The target is a DUF5677 domain-containing protein from the Bacillus cereus group.

Target sequence: MNNKLPTYTEIFEATQRRLKALKTTCLRHKEIDEVDILMFYLVGNINLRINTIFHLLENDITDGVLPLQRTLFELQIAFDAFTSAEDEDKKKYIKFFHKNTTSKLLIS

Starting minibinder: MSKRAISEARERAKKIREYVEARKSKGMSIIEREAIKHLASTLKAALKILAEQSDEDEEEVEEIFEEADDIVDLLEE

The two are predicted to dock like this:
């Protein structure tokens, strides 16, 4: 039976293609500013959660998926807040981010 | 339970689309465009997990998926 919605596997594979395209784009550009780096960092953290969720679901392990999904939504909310900010506020947000989260986010 | 998460996903997709429409004419960087296309895809991934818990929300999930795809189309021109 064909569903109108793609399967989780199809969405996962499309997400990986988008991540590869982003990486390729970053390698092709000579100048990458702090906004671009923060976006790439947030995308990378989102991808880690999606990878973990995919592997859990492939192995029929549903324990732990809900906490990971909650973390994924929180990262997306942060991304939405950053992208929605005015350019002046983006600079302030980047400064705040550097002070408070850069090393902590990489460890988790 | 899942109705709150689906409502959040719908609002997020709407806000991303509004942002793209407002910023596209000002010149979004190619890195920003690619990052937002990835974000739209990850929104679908998160929503798909929740949708598998209830068939009753399938039509609403389809609408959000279509909006996510529209966001990508806007960014690809």

All structures and effects on binding are computed, reflecting how a model judges the interface rather than any measurement.

## Candidate 1: Ser41→Ala and Ala45→Val

Per the model, binding moves upward from the starting design after Ser41→Ala and Ala45→Val, both in the binder's second helix. Position 41 gives up its hydrogen bond to target Thr15 but stays against it. Ala45 only grazes the target, whereas valine rests on target Ile11, Ile50 and Ile53. Filling this hydrophobic patch plausibly helps, although neither replacement is tested alone. The candidate becomes the parent, the design on which further replacements are made.

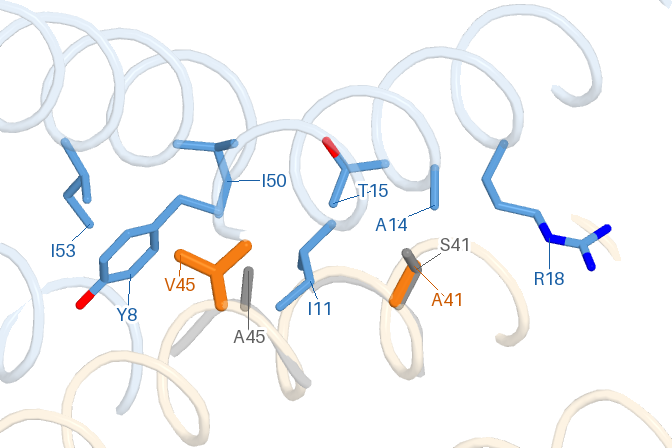
Ser41→Ala and Ala45→Val near target Ile11, Thr15, Ile50 and Ile53, with old side chains gray, new ones orange and target residues blue. Here and below, any dashes link polar atoms that lie close in one sampled model; the discussion ignores those that don't recur across predictions.

## Candidate 2: His38→Phe

Relative to the parent, His38→Phe seems to favor complex formation. In the second helix, histidine touches target Arg18, Leu19 and Val43. Phenylalanine keeps these neighbors and adds target Thr15, Ile46 and Asn47. A larger, nonpolar ring probably fills this mostly hydrophobic pocket more fully. Phe38 is carried forward.

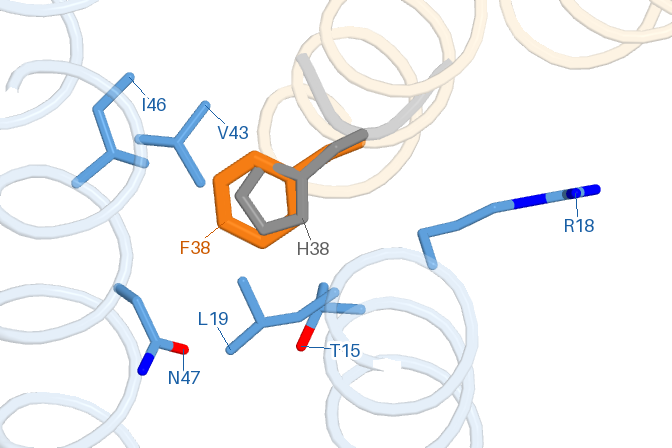
His38→Phe among target Thr15, Arg18, Leu19, Val43, Ile46 and Asn47.

## Candidate 3: Leu43→Ile

For Leu43→Ile, the predicted binding outlook is negative. This second-helix leucine brushes target Phe73 and Gln76, and isoleucine brushes only Gln76. Such faint contacts explain little, though branching close to the backbone may fit the helix less well. Leu43 stays.

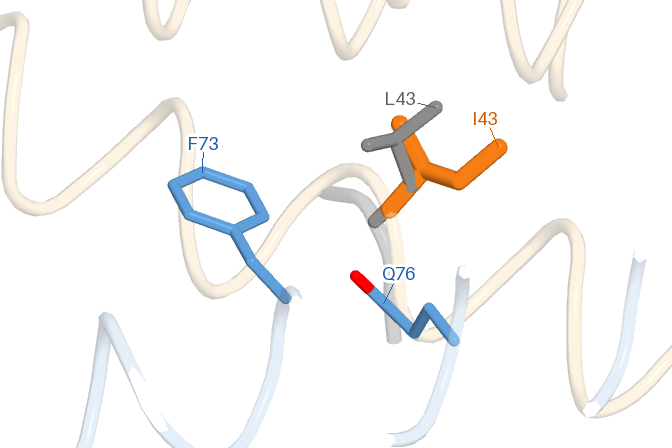
Leu43→Ile beside target Phe73 and Gln76.

## Candidate 4: Ala35→Asn

The binder carrying Ala35→Asn is predicted to underperform the parent. Alanine, in the second helix, sits against target Phe79, and asparagine also reaches target Leu22 and Met39. These neighbors are all nonpolar, so the amide probably loses contact with water without finding a hydrogen-bond partner. Ala35 stays.

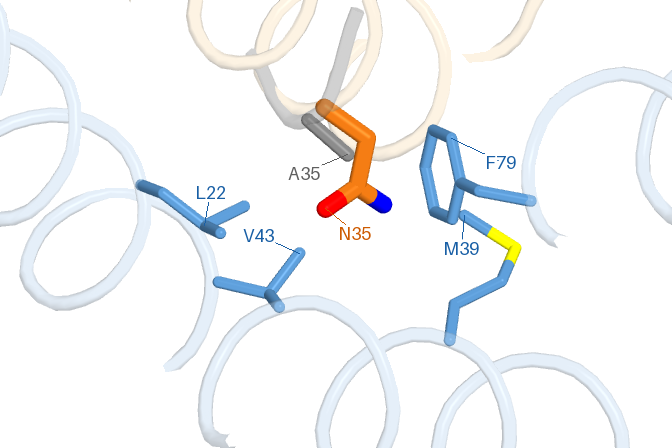
Ala35→Asn among target Leu22, Met39, Val43 and Phe79.

## Candidate 5: Lys37→Tyr

Modelled binding drops sharply after Lys37→Tyr. This second-helix lysine lies against target Arg18, placing like charges together. Tyrosine removes that repulsion and extends to target Thr15, but binder Tyr19 loses its hydrogen bond to the backbone of target Thr83 and its contact with target Ser84. The ring may be too bulky, disturbing how the binder sits. The parent is unchanged.

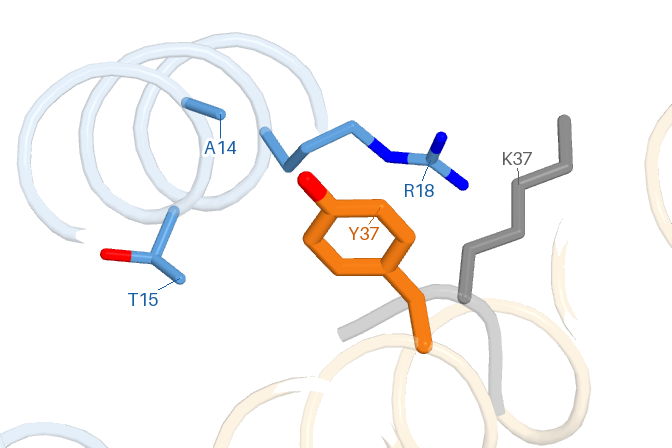
Lys37→Tyr beside target Ala14, Thr15 and Arg18.

## Candidate 6: Ala9→Ile and Ile31→Thr

Together, Ala9→Ile and Ile31→Thr appear in the model to disfavor complex formation. In the first helix, Ala9 rests on target Phe73, which isoleucine only skims. In the second, threonine keeps Ile31's contact with target Asp36 but trades target Cys26 for Phe40. Poorer packing at either site could be responsible, and neither replacement is kept.

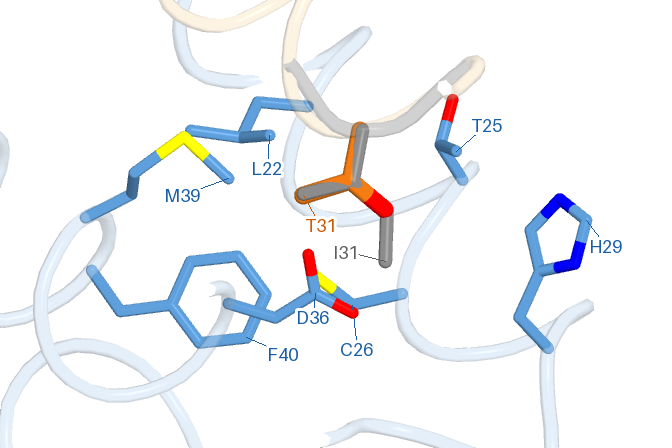
Ile31→Thr near target Cys26, Asp36 and Phe40.

## Candidate 7: Ile36→Phe and Lys37→Leu

For the second-helix pair Ile36→Phe and Lys37→Leu, the computed outlook is positive. Phenylalanine retains isoleucine's contact with target Phe79 and adds target Thr83. Leucine lies against target Arg18 as lysine does, but without the repelling charge, and unlike tyrosine it stops short of target Thr15. Broader packing and charge relief are both plausible contributors. The pair enters the parent.

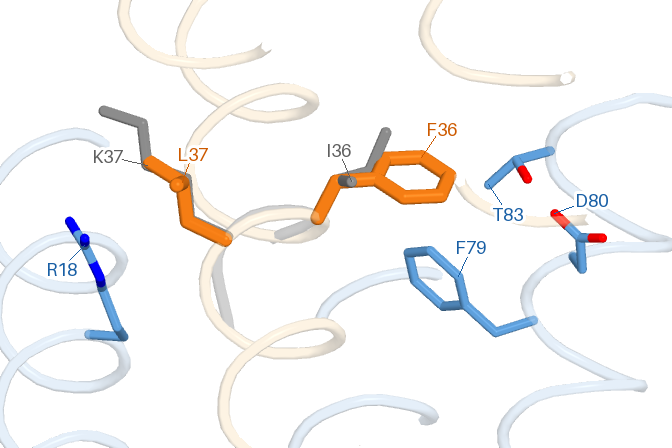
Ile36→Phe and Lys37→Leu near target Arg18, Phe79 and Thr83.

## Candidate 8: Leu43→Ile

Made on the updated parent, Leu43→Ile gives a binder expected to bind less well. Again the faint contact with target Phe73 disappears, leaving only a brush with Gln76. Binder Glu8 also loses target Phe73, and binder Ile49 loses target Gln69. The same result in two backgrounds suggests that leucine's shape matters, perhaps in positioning its neighbors. Leu43 stays.

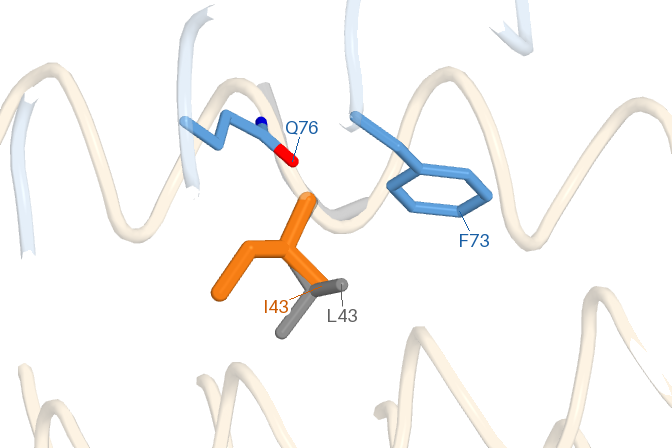
Leu43→Ile in the updated parent, beside target Phe73 and Gln76.

## Candidate 9: Leu43→Gln

After Leu43→Gln, predicted binding moves downward. Glutamine likewise only grazes target Gln76. In the first helix, binder Glu8 loses target Phe73 and a salt bridge to target Arg70, while binder Arg12 loses target Ile77. Glutamine does not branch near the backbone, so branching cannot explain every result here. Leucine, which is retained, may instead support the packing between the binder's helices.

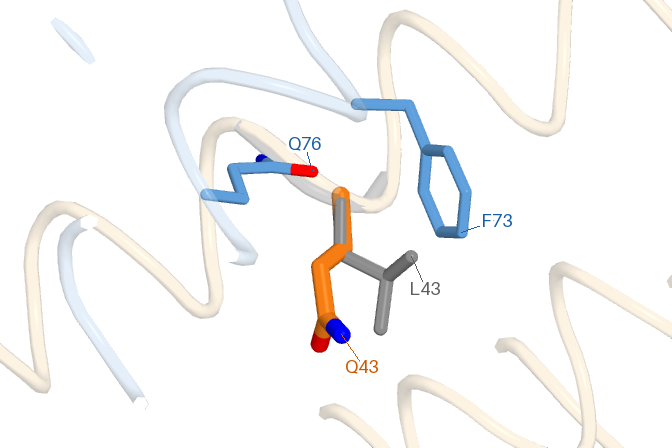
Leu43→Gln beside target Phe73 and Gln76.

## Candidate 10: Ala46→Asn

Compared with the parent, Ala46→Asn is predicted to favor complex formation. Alanine, in the second helix, touches target Phe73. Asparagine keeps that contact, adds target Leu72 and hydrogen-bonds to target Gln76, while its backbone bonds to target Gln69. Unlike at position 35, the amide finds a polar partner, which probably offsets the cost of burial. Asn46 is carried forward.

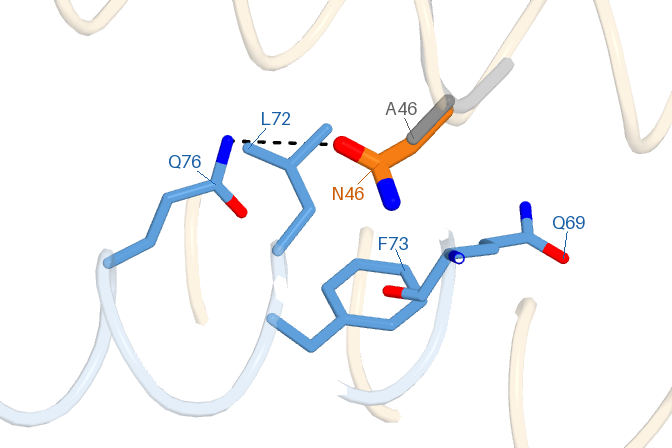
Ala46→Asn among target Gln69, Leu72, Phe73 and Gln76.

## Candidate 11: Phe38→Arg and Asn46→Phe

With Phe38→Arg and Asn46→Phe, the modelled outlook is strongly negative. Arginine hydrogen-bonds to target Asn47 but loses the ring's contacts with target Thr15, Arg18 and Val43. Phe46 lies against target Leu66 and Gln69, without asparagine's hydrogen bonds. The binder shifts, and its Arg12 loses a salt bridge to target Asp80. Charge in a hydrophobic pocket and bulk at a polar site could each be to blame. Both replacements are dropped.

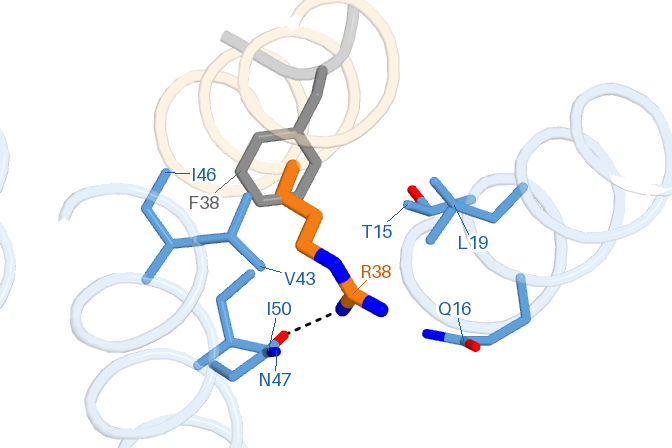
Phe38→Arg near target Leu19, Val43, Ile46 and Asn47.

## Candidate 12: Glu32→Val and Phe65→Trp

The binder carrying Glu32→Val and Phe65→Trp roughly matches the parent in predicted binding. In the second helix, valine makes lighter contact with target Met39 than glutamate does. In the third, tryptophan covers the same target residues as phenylalanine: Leu5, Pro6 and Ile11. Both sites may be tolerant, or small effects may cancel. The parent stands.

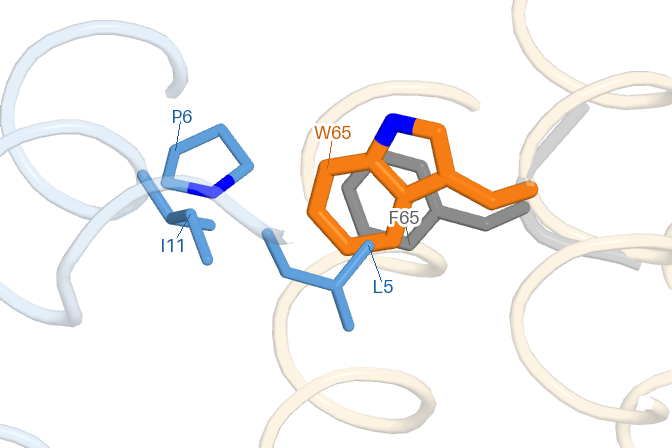
Phe65→Trp against target Leu5, Pro6 and Ile11.

## Candidate 13: Glu62→Pro

According to the model, binding weakens after Glu62→Pro. Glutamate rests against target Leu5, which proline hardly reaches. Proline also lacks the backbone NH used in helical hydrogen bonding, so it may distort the binder's third helix. Glu62 stays.

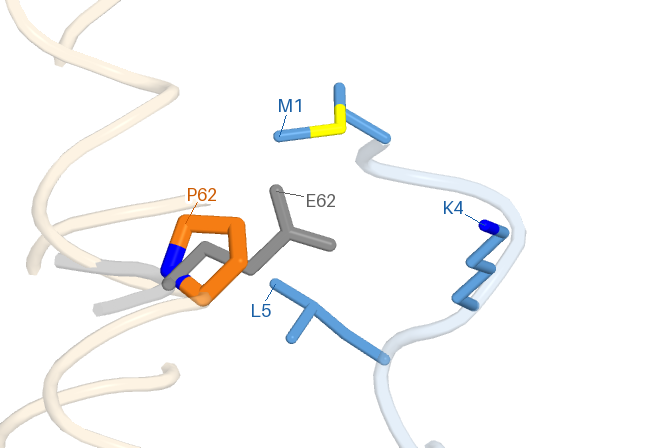
Glu62→Pro near target Met1, Lys4 and Leu5.

## Candidate 14: Ile31→Leu and Phe36→Tyr

In the model, Ile31→Leu and Phe36→Tyr leave complex formation about unaffected. Leucine keeps target Cys26 while exchanging target His29 and Asp36 for Thr25 and Phe40. Tyrosine preserves the ring's contacts with target Phe79 and Thr83 and adds a hydrogen bond to Thr83. Such a bond may do little more than replace one to water. Neither replacement is adopted.

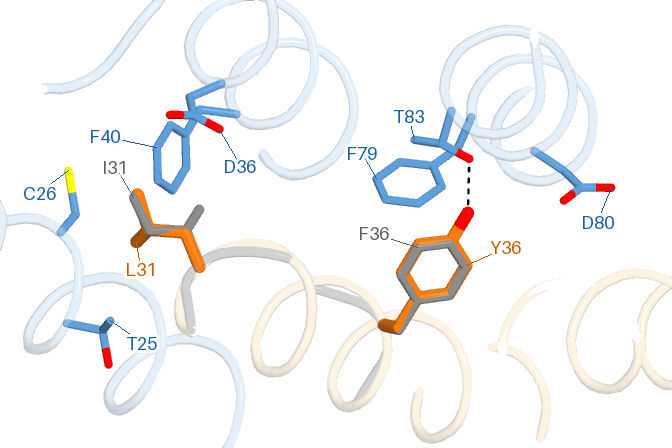
Ile31→Leu and Phe36→Tyr near target Thr25, Cys26, Phe40, Phe79 and Thr83.

## Candidate 15: Leu37→Trp

Leu37→Trp has a markedly negative predicted outlook. Leucine touches only target Arg18, whereas tryptophan spreads onto target Ala14 and Thr15 as well. Across the interface, binder Glu8 and Ala9 lose target Phe73, and binder Arg12 loses target Ile77. As with tyrosine, a large ring seems to gain local contact at the expense of the overall fit. Leu37 stays.

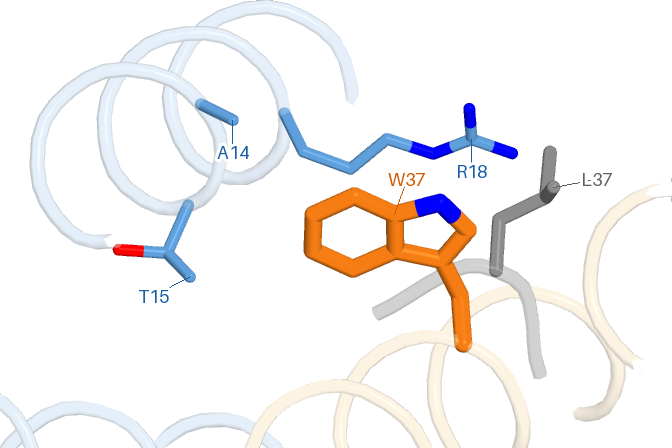
Leu37→Trp beside target Ala14, Thr15 and Arg18.

## Candidate 16: Thr42→Ser

The binder carrying Thr42→Ser outperforms the parent in computed binding. Both side chains hydrogen-bond from the second helix to target Gln76, but serine gives up threonine's contacts with target Ile46 and Ile50. Binder Val45 meanwhile gains target Leu72. Removing a methyl group may let the helix settle more comfortably, though the contacts do not establish this. Ser42 joins the parent.

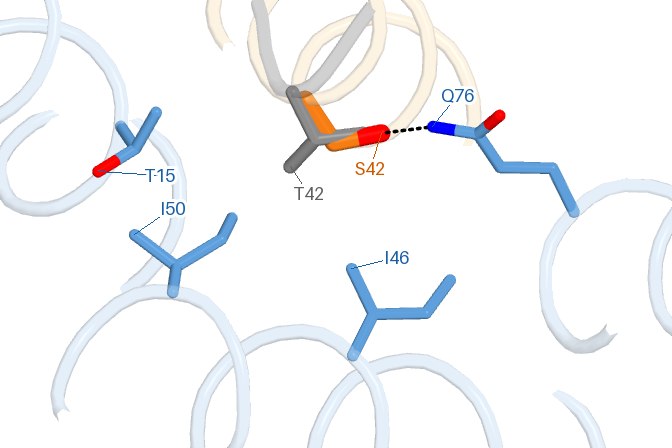
Thr42→Ser near target Ile46, Ile50 and Gln76.

## Candidate 17: Val45→Asp and Glu76→Arg

Predicted binding falls steeply after Val45→Asp and Glu76→Arg. The model cannot place this binder reliably, so only the old contacts can guide us. Val45 sits among target Ile11, Ile50, Ile53 and Leu72, where aspartate would bury a charge. Glu76, in the third helix, forms a salt bridge with target Arg18, which arginine would repel. Either could account for the result, and both are discarded.

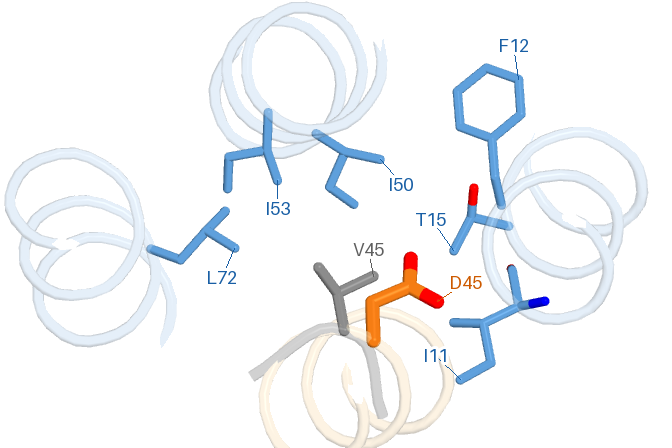
Val45→Asp, laid onto the parent's pose, among target Ile11, Ile50, Ile53 and Leu72.

## Candidate 18: Arg12→His

Relative to the parent, Arg12→His is expected to disfavor complex formation. From the first helix, arginine lies along target Phe73 and Ile77 and forms a salt bridge with target Asp80. Histidine touches target Gln76 and hydrogen-bonds to Asp80. Being shorter and mostly uncharged, it probably cannot match arginine's combination of packing and charge pairing. Arg12 stays.

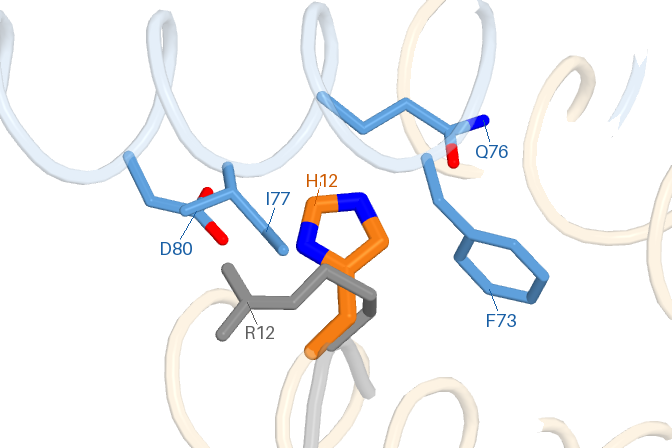
Arg12→His near target Phe73, Gln76, Ile77 and Asp80.

## Candidate 19: Ile16→Arg and Leu37→Phe

For Ile16→Arg and Leu37→Phe, the computed outlook is strongly negative. In the first helix, Ile16 only skims target Asp80, whereas arginine forms a salt bridge with it and hydrogen-bonds to target Gln76. Phe37 extends beyond target Arg18 onto Ala14 and Thr15, and binder Glu8 and Ala9 lose target Phe73. The resemblance to Trp37 points toward the ring, although Arg16 may contribute. Neither is kept.

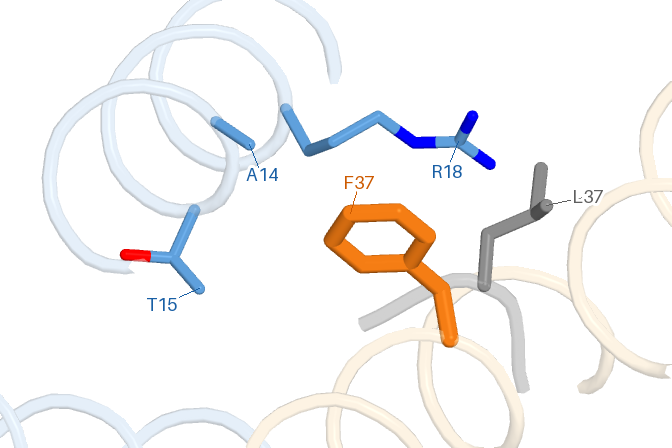
Leu37→Phe beside target Ala14, Thr15 and Arg18.

## What the predictions favor

The best design is candidate 16, which has a confidently modelled interface and is predicted to bind far better than the start. It carries Ile36→Phe, Lys37→Leu, His38→Phe, Ser41→Ala, Thr42→Ser, Ala45→Val and Ala46→Asn.

Final sequence: MSKRAISEARERAKKIREYVEARKSKGMSIIEREAFLFLAASLKVNLKILAEQSDEDEEEVEEIFEEADDIVDLLEE

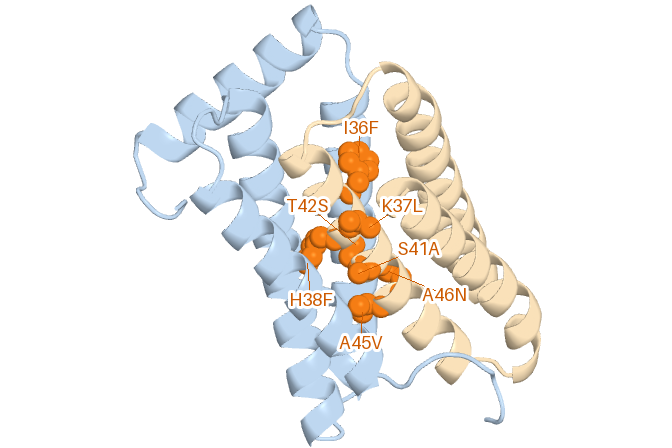
The final complex, with the target pale blue, the binder pale orange and side chains that differ from the start as orange spheres.

The binder's second helix carries most of the interface. The predictions favor nonpolar side chains where it meets hydrophobic surface: Phe38 by target Leu19, Val43 and Ile46, Val45 among the target's isoleucines, and a small Ala35 against target Phe79. Position 36 appears to accept phenylalanine or tyrosine. Facing target Gln76, the preference is for compact hydrogen-bonding residues, Ser42 and Asn46. Leucine is favored at 43 despite its slight contact, and the uncharged Leu37 appears to suit target Arg18.

The flanking helices supply complementary charges, with binder Arg12 pairing with target Asp80 and binder Glu76 with target Arg18. An aromatic residue at binder position 65 covers target Leu5, Pro6 and Ile11.

The predictions argue against aromatic rings at binder position 37, an unpartnered amide at 35, proline at 62 and histidine at 12. Charges at 38 and 45, a ring at 46 and a positive charge at 76 also look unfavorable, though each is tested only alongside another replacement. Throughout, the model favors side chains that match the size and polarity of their site over those that merely touch more of the target.